# Fitting a nanobody to a peptidase inhibitor family I36 protein

How can a binder cover exposed aromatic rings while satisfying the charged and polar groups between them? That is the problem posed by this peptidase inhibitor family I36 protein from Actinomycetes, where tryptophans lie among arginine, lysine and aspartate side chains.

Target sequence: MSARTKISLGLAAAALATGLAWPAAAVPATGSAAVAAECGVRSDGKLWCGNRAGAKGYAHRSYGSAVRGPLNTGFSWFQCWGRGDNHPGGNNVWYWTQLDNGQWGNVPAVDVHTSVDPAPGLREC

Starting nanobody (VHH): QVQLVESGGGLVQAGGSLRLSCAASGSISSITIFGWYRQAPGKQRELVAAINSDGDTLYADSVKGRFTLSRDNAKNTVYLQMNSLKPEDTAVYYCNVMEEGGYWGQGTQVTVSS

A model of the two together, with the target as the first chain:
């Protein structure tokens, strides 16, 4: 249903692991596989994943903290994760990234199109 | 310490092309993502494009299809090829290493005249 609704389950690692070992023939057309293959921690150690366009980054892991800038693009990278306040996504996971204005901020996981939070393989900070 | 030196900016007519370069030096062994940002007068700085060590890229919607970012790992240099330039692309372009503590170049001016 909604790609923005997330559940913190231990099962998401399995879903991410299956999509990348693509046989060359399966490469393009299946949209669900393409979404899973794009969201994940890559060899650079960062989470590369879709996000809500216009998602805000905050000074702390709290909606009550100052907004530091936006993610206006719908695809971004995230350096690490940490726990903070609960957000409407039903968990307390926030992702740390450099925002589109060059500032750094915490983005609540509800705005990141991960299937499991925290993203498997991403370091905690 | 990381030093970033941009080059390739200048004045060009609309529809023209420029190629920006950003050369990194210093303590660069852990650099994984380079980015290009730009800032026009009176506007906030905005992301243009980013590239990681494997060549994965992302682009702002306003430049997709016109700008191409590439990386030469042997030279620790990233290149931003800018085609079909528009007056709206006029800005100072900054190279950035996307790490906490962040390193920025001094910027290179791109001016696109109509």
């Amino acid at each position: 249903m909604s790609a923005r609704t997330k559940i913190s389950l231990g099962l998401a690692a399995a879903a991410l692991a299956t999509g990348l070992a693509w046989p060359a023939a399966a490469v393009p057309a299946t949209g669900s596989a393409a979404v899973a293959a794009e969201c994940g921690v890559r060899s650079d150690g960062k989470l590369w994943c879709g996000n809500r366009a216009g998602a805000k980054g905050y000074a702390h892991r709290s909606y009550g903290s100052a907004v530091r800038g936006p993610l206006n693009t719908g695809f971004s990278w995230f350096q690490c994760w940490g726990r903070g306040d609960n957000h409407p996504g039903g968990n307390n996971v926030w992702y740390w990234t450099q925002l589109d204005n060059g500032q750094w901020g915490n983005v609540p996981a509800v705005d990141v199109h991960t299937s499991v939070d925290p993203a498997p393989g991403l370091r905690e900070c | 310490q990381v030093q970033l030196v941009e080059s390739g900016g200048g004045l060009v007519q609309a529809g023209g092309s420029l190629r920006l370069s950003c050369a990194a030096s210093g303590s660069i062994s852990s650099i994984t993502i380079f980015g290009w940002y730009r800032q026009a007068p009176g506007k906030q700085r905005e992301l243009v494009a980013a590239i990681n060590s494997d060549g994965d890229t992302l682009y702002a919607d306003s430049v997709k299809g016109r700008f191409t970012l590439s990386r030469d790992n042997a030279k620790n240099t990233v290149y931003l090829q800018m085609n079909s330039l528009k007056p709206e692309d006029t800005a100072v372009y900054y190279c950035n290493v996307m790490e906490e503590g962040g390193y920025w170049g001094q910027g290179t001016q791109v001016t696109v005249s109509s």

All structures and outcomes here are model predictions, untested by experiment. Residues are numbered sequentially along each chain, without an antibody numbering scheme. Substitutions are always in the binder, and each design is made from and compared with the baseline, the best design so far.

## The CDR1 and CDR2 loops

Binder Ile33 rests against the target's Lys46, Trp48 and Trp77, while binder Asp56 touches target Trp48 and forms a salt bridge with Arg42. Does I33L with D56T make a better binder?

No, it is predicted to be far poorer, with no reliable pose. Altered branching at 33 or the lost charge at 56 could be responsible.

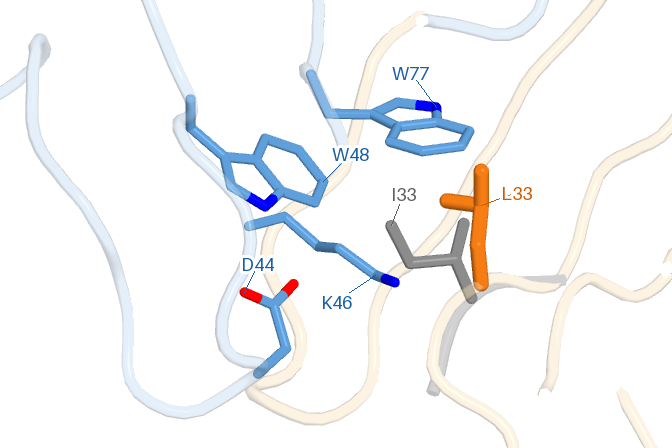
I33L is overlaid on the baseline pose near Lys46, Trp48 and Trp77, with the old side chain gray, the new one orange and target residues blue. The close-ups each come from a single predicted structure, whose polar contacts are dashed; a bond that most other predictions lack is treated as absent in the text.

Which way does affinity move with D56L alone, which removes that aspartate from target Arg42 and Trp48?

Upward, in the model, and this becomes the baseline. Leucine touches both residues without a salt bridge. Covering the indole ring and arginine's hydrocarbon stem probably repays the loss of an exposed ion pair.

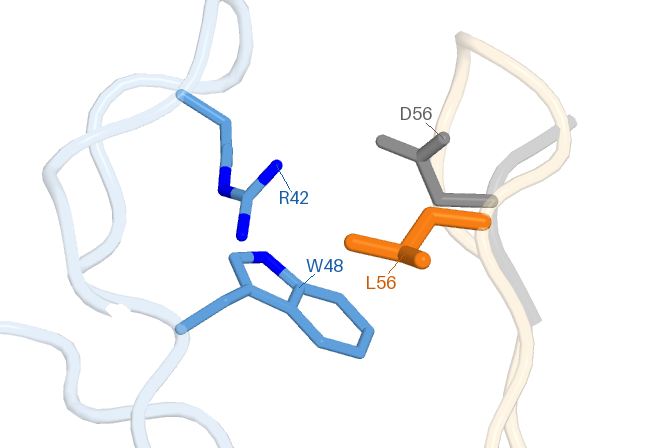
D56L is shown beside target Arg42 and Trp48.

## CDR3 and its neighbours across the interface

In CDR3, Met98 lies against target Trp77 and Gln98. If M98I were the only difference, would binding stay the same?

No, it is expected to decrease. Isoleucine keeps both partners and adds target Trp104, while binder Ala50 and Leu58 reach target Trp77. These gains do not explain the decline, though flexible methionine may fit more comfortably.

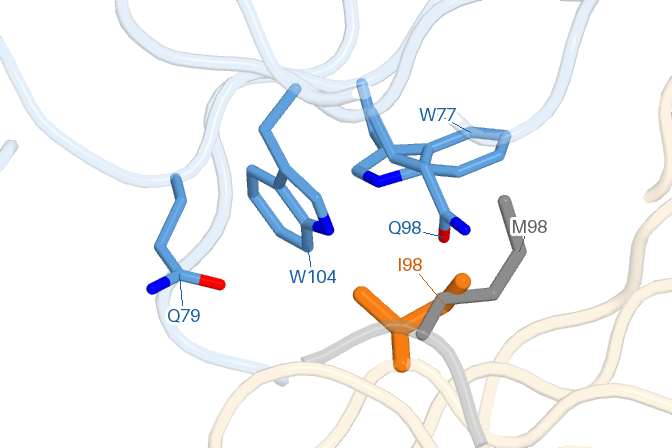
M98I is shown with target Trp77, Gln79, Gln98 and Trp104.

Asp54 in CDR2 hydrogen-bonds to target Ser43. Which direction does binding take with D54Y?

Steeply downward, by prediction, leaving no dependable pose. A bulky ring probably cannot reproduce the short carboxylate's bond to serine.

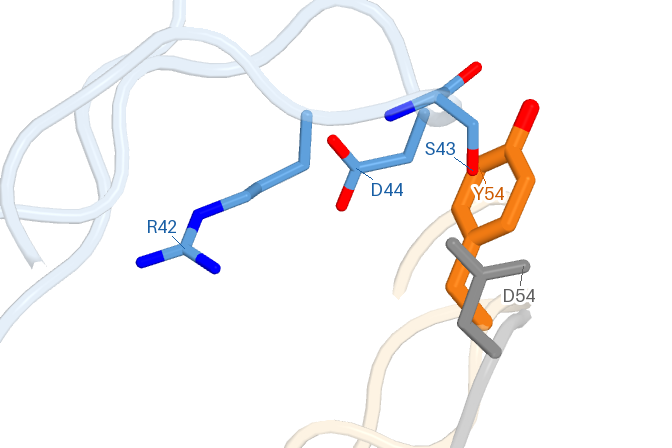
D54Y is overlaid on the baseline pose near target Arg42, Ser43 and Asp44.

Binder Leu58 contacts target Trp48, Phe75 and Ser76, and binder Glu100 lies against target Trp96 and Trp104. What is the effect of L58I with E100W?

Strongly unfavourable in the model, which cannot place the binder with confidence. Branching near the backbone at 58 or extra bulk at 100 might crowd the target's rings.

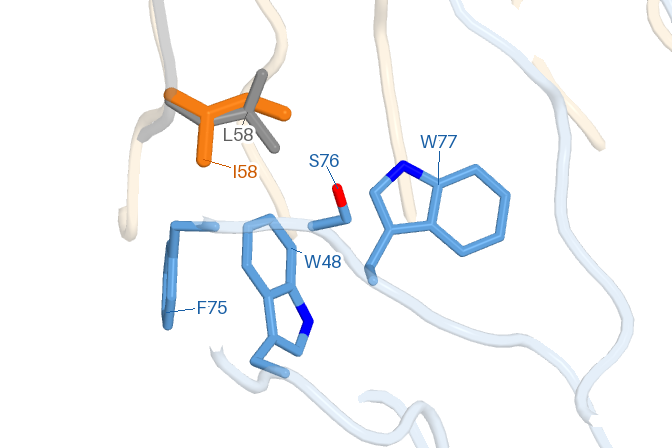
L58I is overlaid on the baseline pose near target Trp48, Phe75, Ser76 and Trp77.

## Around target Asp44 and Trp48

In CDR1, Ile31 touches target Asp44, while Phe34 has no steady partner on the target. Is the design with I31T and F34M a better binder?

Yes, it is predicted to be, and both substitutions join the baseline. Binder Thr31 still touches target Asp44, and Met34 makes no lasting contact. Threonine may suit an acidic neighbour, or methionine may settle the loop, but the contacts cannot tell us which.

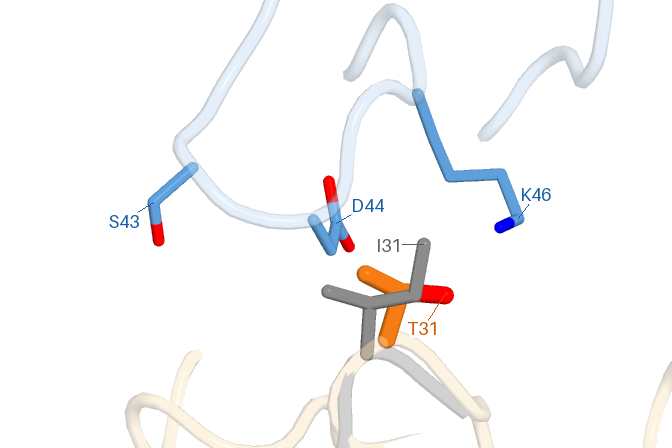
I31T is shown beside target Ser43, Asp44 and Lys46.

Where does affinity go when D54Q changes the partner of target Ser43, and L58I the residue against target Trp48, Phe75 and Ser76?

Far down, in the prediction, and no convincing pose emerges. Glutamine is longer than aspartate and uncharged, which may spoil the serine bond, although isoleucine could equally be responsible.

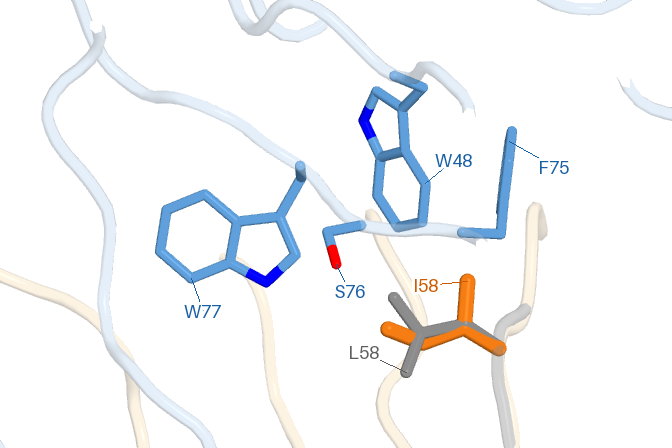
L58I is overlaid on the baseline pose beside target Trp48, Phe75, Ser76 and Trp77.

Binder Ile33 and Leu58 both touch target Trp48, along with Trp77 and Phe75 respectively. Would binding remain the same with I33T and L58I?

No, modelled binding falls sharply. The pose shifts, neither new residue holds a steady contact, and binder Tyr37, Asn52 and Leu56 lose contacts with target Gln98, Asp44 and Arg42 respectively. A hydroxyl at 33 may suit the rings poorly, but L58I again clouds the cause.

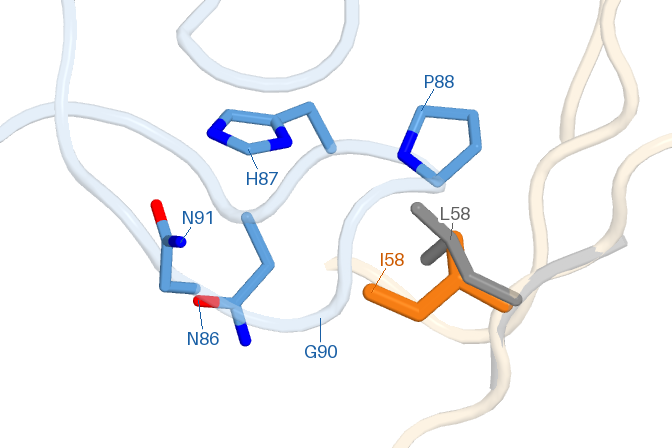
L58I is shown with the old binder laid onto the new pose, near target Asn86, His87, Pro88, Gly90 and Asn91.

Binder Leu56 covers target Arg42 and Trp48. Which way does binding move with L56N?

Sharply downward, the model predicts, with no trustworthy pose. Asparagine offers neither leucine's nonpolar surface nor aspartate's charge, so it probably serves neither partner well.

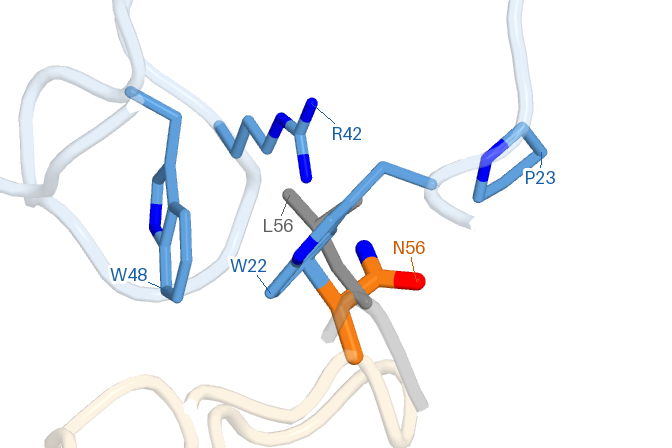
L56N is shown with target Trp22, Pro23, Arg42 and Trp48.

## CDR3 and the polar contacts of CDR2

What effect does M98P have, replacing the methionine against target Trp77 and Gln98?

A very unfavourable one is predicted, and the pose becomes uncertain. Proline lacks methionine's reach and a backbone NH, so it may both leave a gap and distort CDR3.

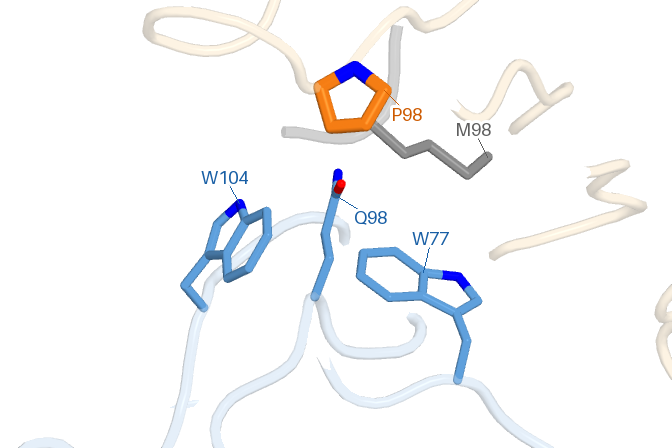
M98P is overlaid on the baseline pose near target Trp77, Gln98 and Trp104.

Binder Leu56 sits on target Arg42 and Trp48, whereas binder Glu99 only grazes target Gln79, Gln98 and Trp104. Does L56D with E99G improve the binder?

No, computed binding is much weaker. Binder Asp56 regains the salt bridge to target Arg42 and Gly99 makes a backbone hydrogen bond with target Gln98, but the pose shifts. Binder Tyr37, Leu47 and Ala50 find new contacts, while Tyr37 loses its bond to target Gln98 and CDR1 loses target Asp44 and Lys46. Undoing D56L probably contributes, and glycine may loosen CDR3.

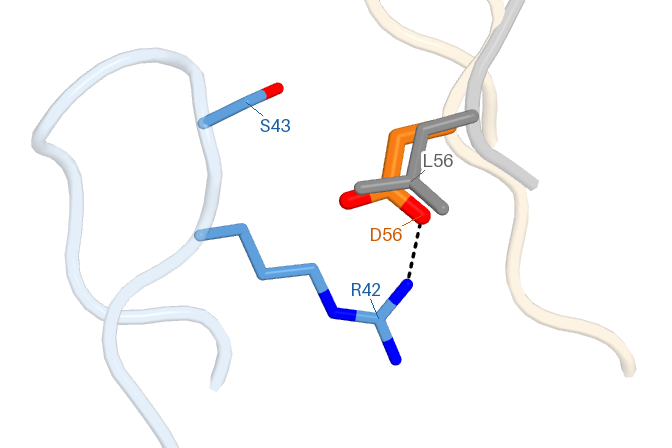
L56D is shown with the old binder laid onto the new pose, near target Arg42 and Ser43.

Next to the lightly engaged Glu99, binder Glu100 now hydrogen-bonds to target Trp96 and lies against it and target Trp104. Which way does affinity move with E99I and E100L?

Predicted affinity drops steeply, and no pose is secure. Leucine cannot accept that hydrogen bond, a plausible cause, though both substitutions also remove a charge.

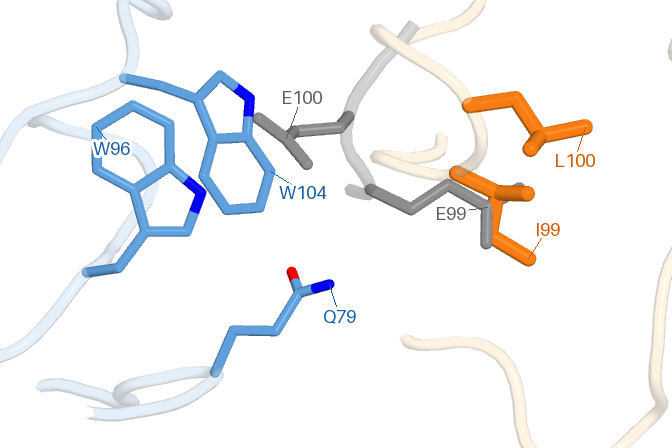
E99I and E100L are overlaid on the baseline pose near target Gln79, Trp96 and Trp104.

Binder Thr31 touches target Asp44, and binder Asp54 bonds to target Ser43. Would T31L with D54N leave binding unchanged?

No, a large decrease is expected, with the binder's position unresolved. Asparagine keeps aspartate's size but accepts hydrogen bonds less strongly, and leucine may sit badly beside an acid.

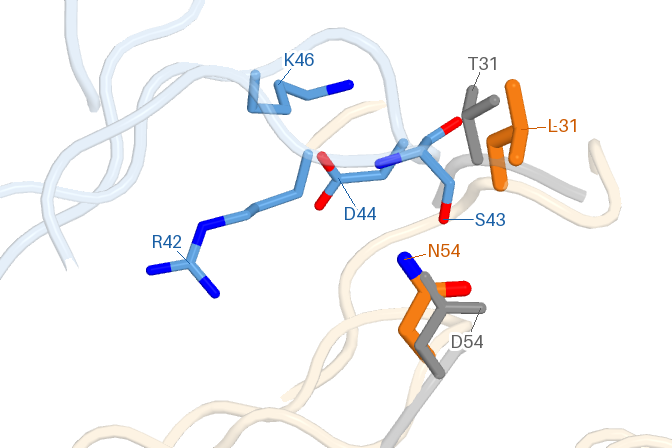
T31L and D54N are overlaid on the baseline pose near target Arg42, Ser43, Asp44 and Lys46.

Which direction does binding take when E100D shortens the side chain that meets target Trp96 and Trp104?

Far downward in the model, without a credible pose. Because the charge is retained, reach seems to matter: one methylene fewer may cost both the hydrogen bond and the contact with the rings.

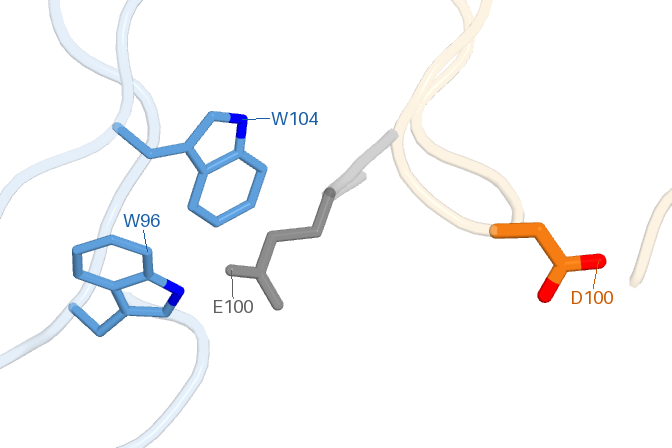
E100D is overlaid on the baseline pose near target Trp96 and Trp104.

## The surface from target Arg42 to Trp77

Binder Asn52 hydrogen-bonds to target Asp44 and touches Trp48, while binder Leu56 covers target Arg42 and Trp48. What is the effect of N52K with L56I?

Predicted binding suffers badly, and no firm pose is found. Lysine might pair with an aspartate, but is probably too long here and brings positive charge near target Arg42 and Lys46. Isoleucine's different shape may also contribute.

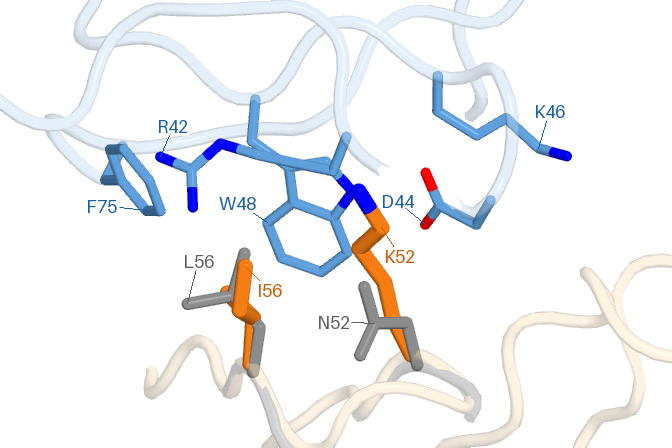
N52K and L56I are overlaid on the baseline pose near target Arg42, Asp44, Lys46, Trp48 and Phe75.

Binder Ile33 meets target Lys46, Trp48 and Trp77, and binder Leu58 meets target Trp48, Phe75 and Ser76. Does I33V with L58N give a better binder?

Yes, by prediction, and both enter the baseline. Valine keeps all three partners. Asparagine touches target Phe75 and hydrogen-bonds to its backbone, while binder Leu56 also gains contact with Phe75. The new bond may help, though neither substitution is tested alone.

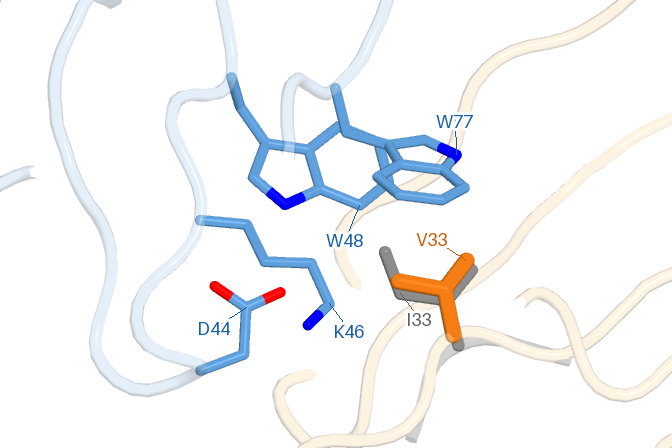
I33V is shown with target Asp44, Lys46, Trp48 and Trp77.

Where does affinity go with V33A and N58R, which replace the valine on target Lys46, Trp48 and Trp77 and the asparagine bonded to target Phe75?

The model sends it far down. Arginine keeps the backbone bond, adds hydrogen bonds to target Thr73 and Ser76, and pairs with target Asp100. Binder Glu99 gains target Lys46 and Gln79. However, alanine makes no steady contact and binder Met98 loses target Gln98, suggesting that added polar bonds do not replace lost packing.

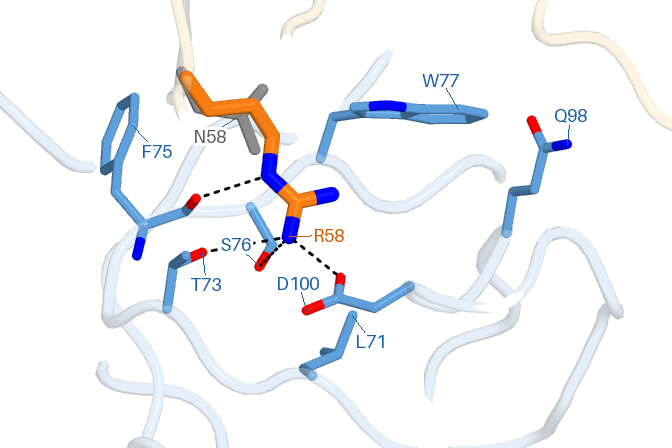
N58R is shown among target Thr73, Phe75, Ser76, Trp77 and Asp100.

Would binding hold steady with T31A and D54Q, altering the partners of target Asp44 and Ser43 respectively?

No, it is predicted to weaken greatly, with no clear pose. Alanine offers less contact, and every design lacking binder Asp54 has fared similarly, which points toward the missing carboxylate.

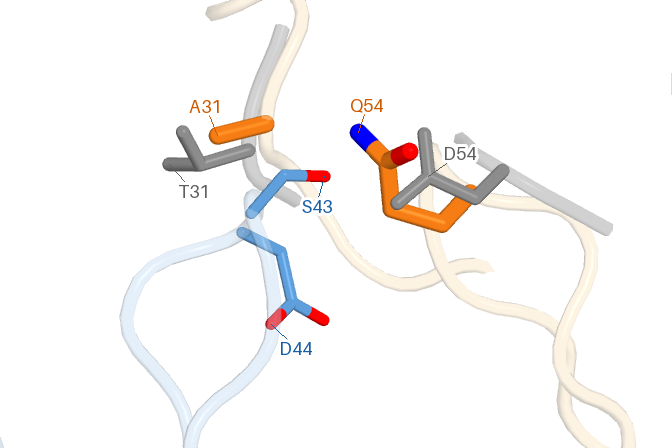
T31A and D54Q are overlaid on the baseline pose near target Ser43 and Asp44.

## What this target wants from a binder

The best design carries I31T, I33V, F34M, D56L and L58N. It has a confidently modelled interface and is predicted to bind far better than the starting nanobody.

Final sequence: QVQLVESGGGLVQAGGSLRLSCAASGSISSTTVMGWYRQAPGKQRELVAAINSDGLTNYADSVKGRFTLSRDNAKNTVYLQMNSLKPEDTAVYYCNVMEEGGYWGQGTQVTVSS

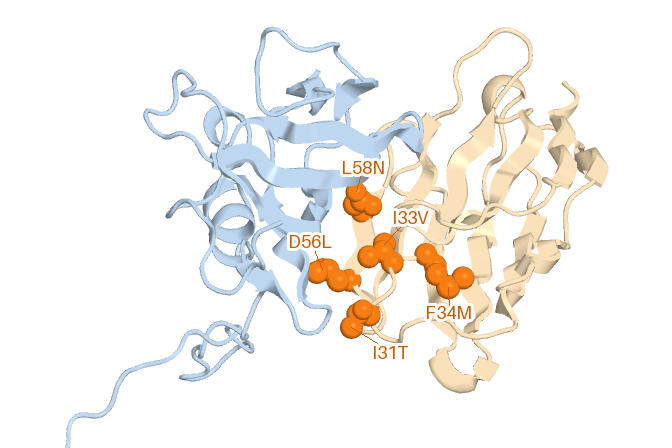
The final complex has the target in pale blue and the binder in pale orange, with side chains that differ from the start as orange spheres.

The predictions favor nonpolar cover for the target's rings: valine or isoleucine at binder position 33 over Trp48 and Trp77, leucine at 56 over Arg42 and Trp48, and methionine at 98 against Trp77.

They also favor polar groups of the right length: binder Asp54 for target Ser43, Glu100 for target Trp96, and, less certainly, Asn52 for target Asp44 and Asn58 for the backbone of target Phe75. Binder Thr31 and Met34 are supported only as a pair. Binder Tyr37, Leu47, Asn96 and Trp104, never varied, hold the target's stretch from Gln98 to Gly102.

In the binder, the predictions argue against tyrosine at 54, asparagine at 56, isoleucine or proline at 98, and aspartate at 100. Isoleucine at 58 and alanine or threonine at 33 are also suspect, though seen only in combinations. Here, extra contacts alone are a poor guide to predicted binding.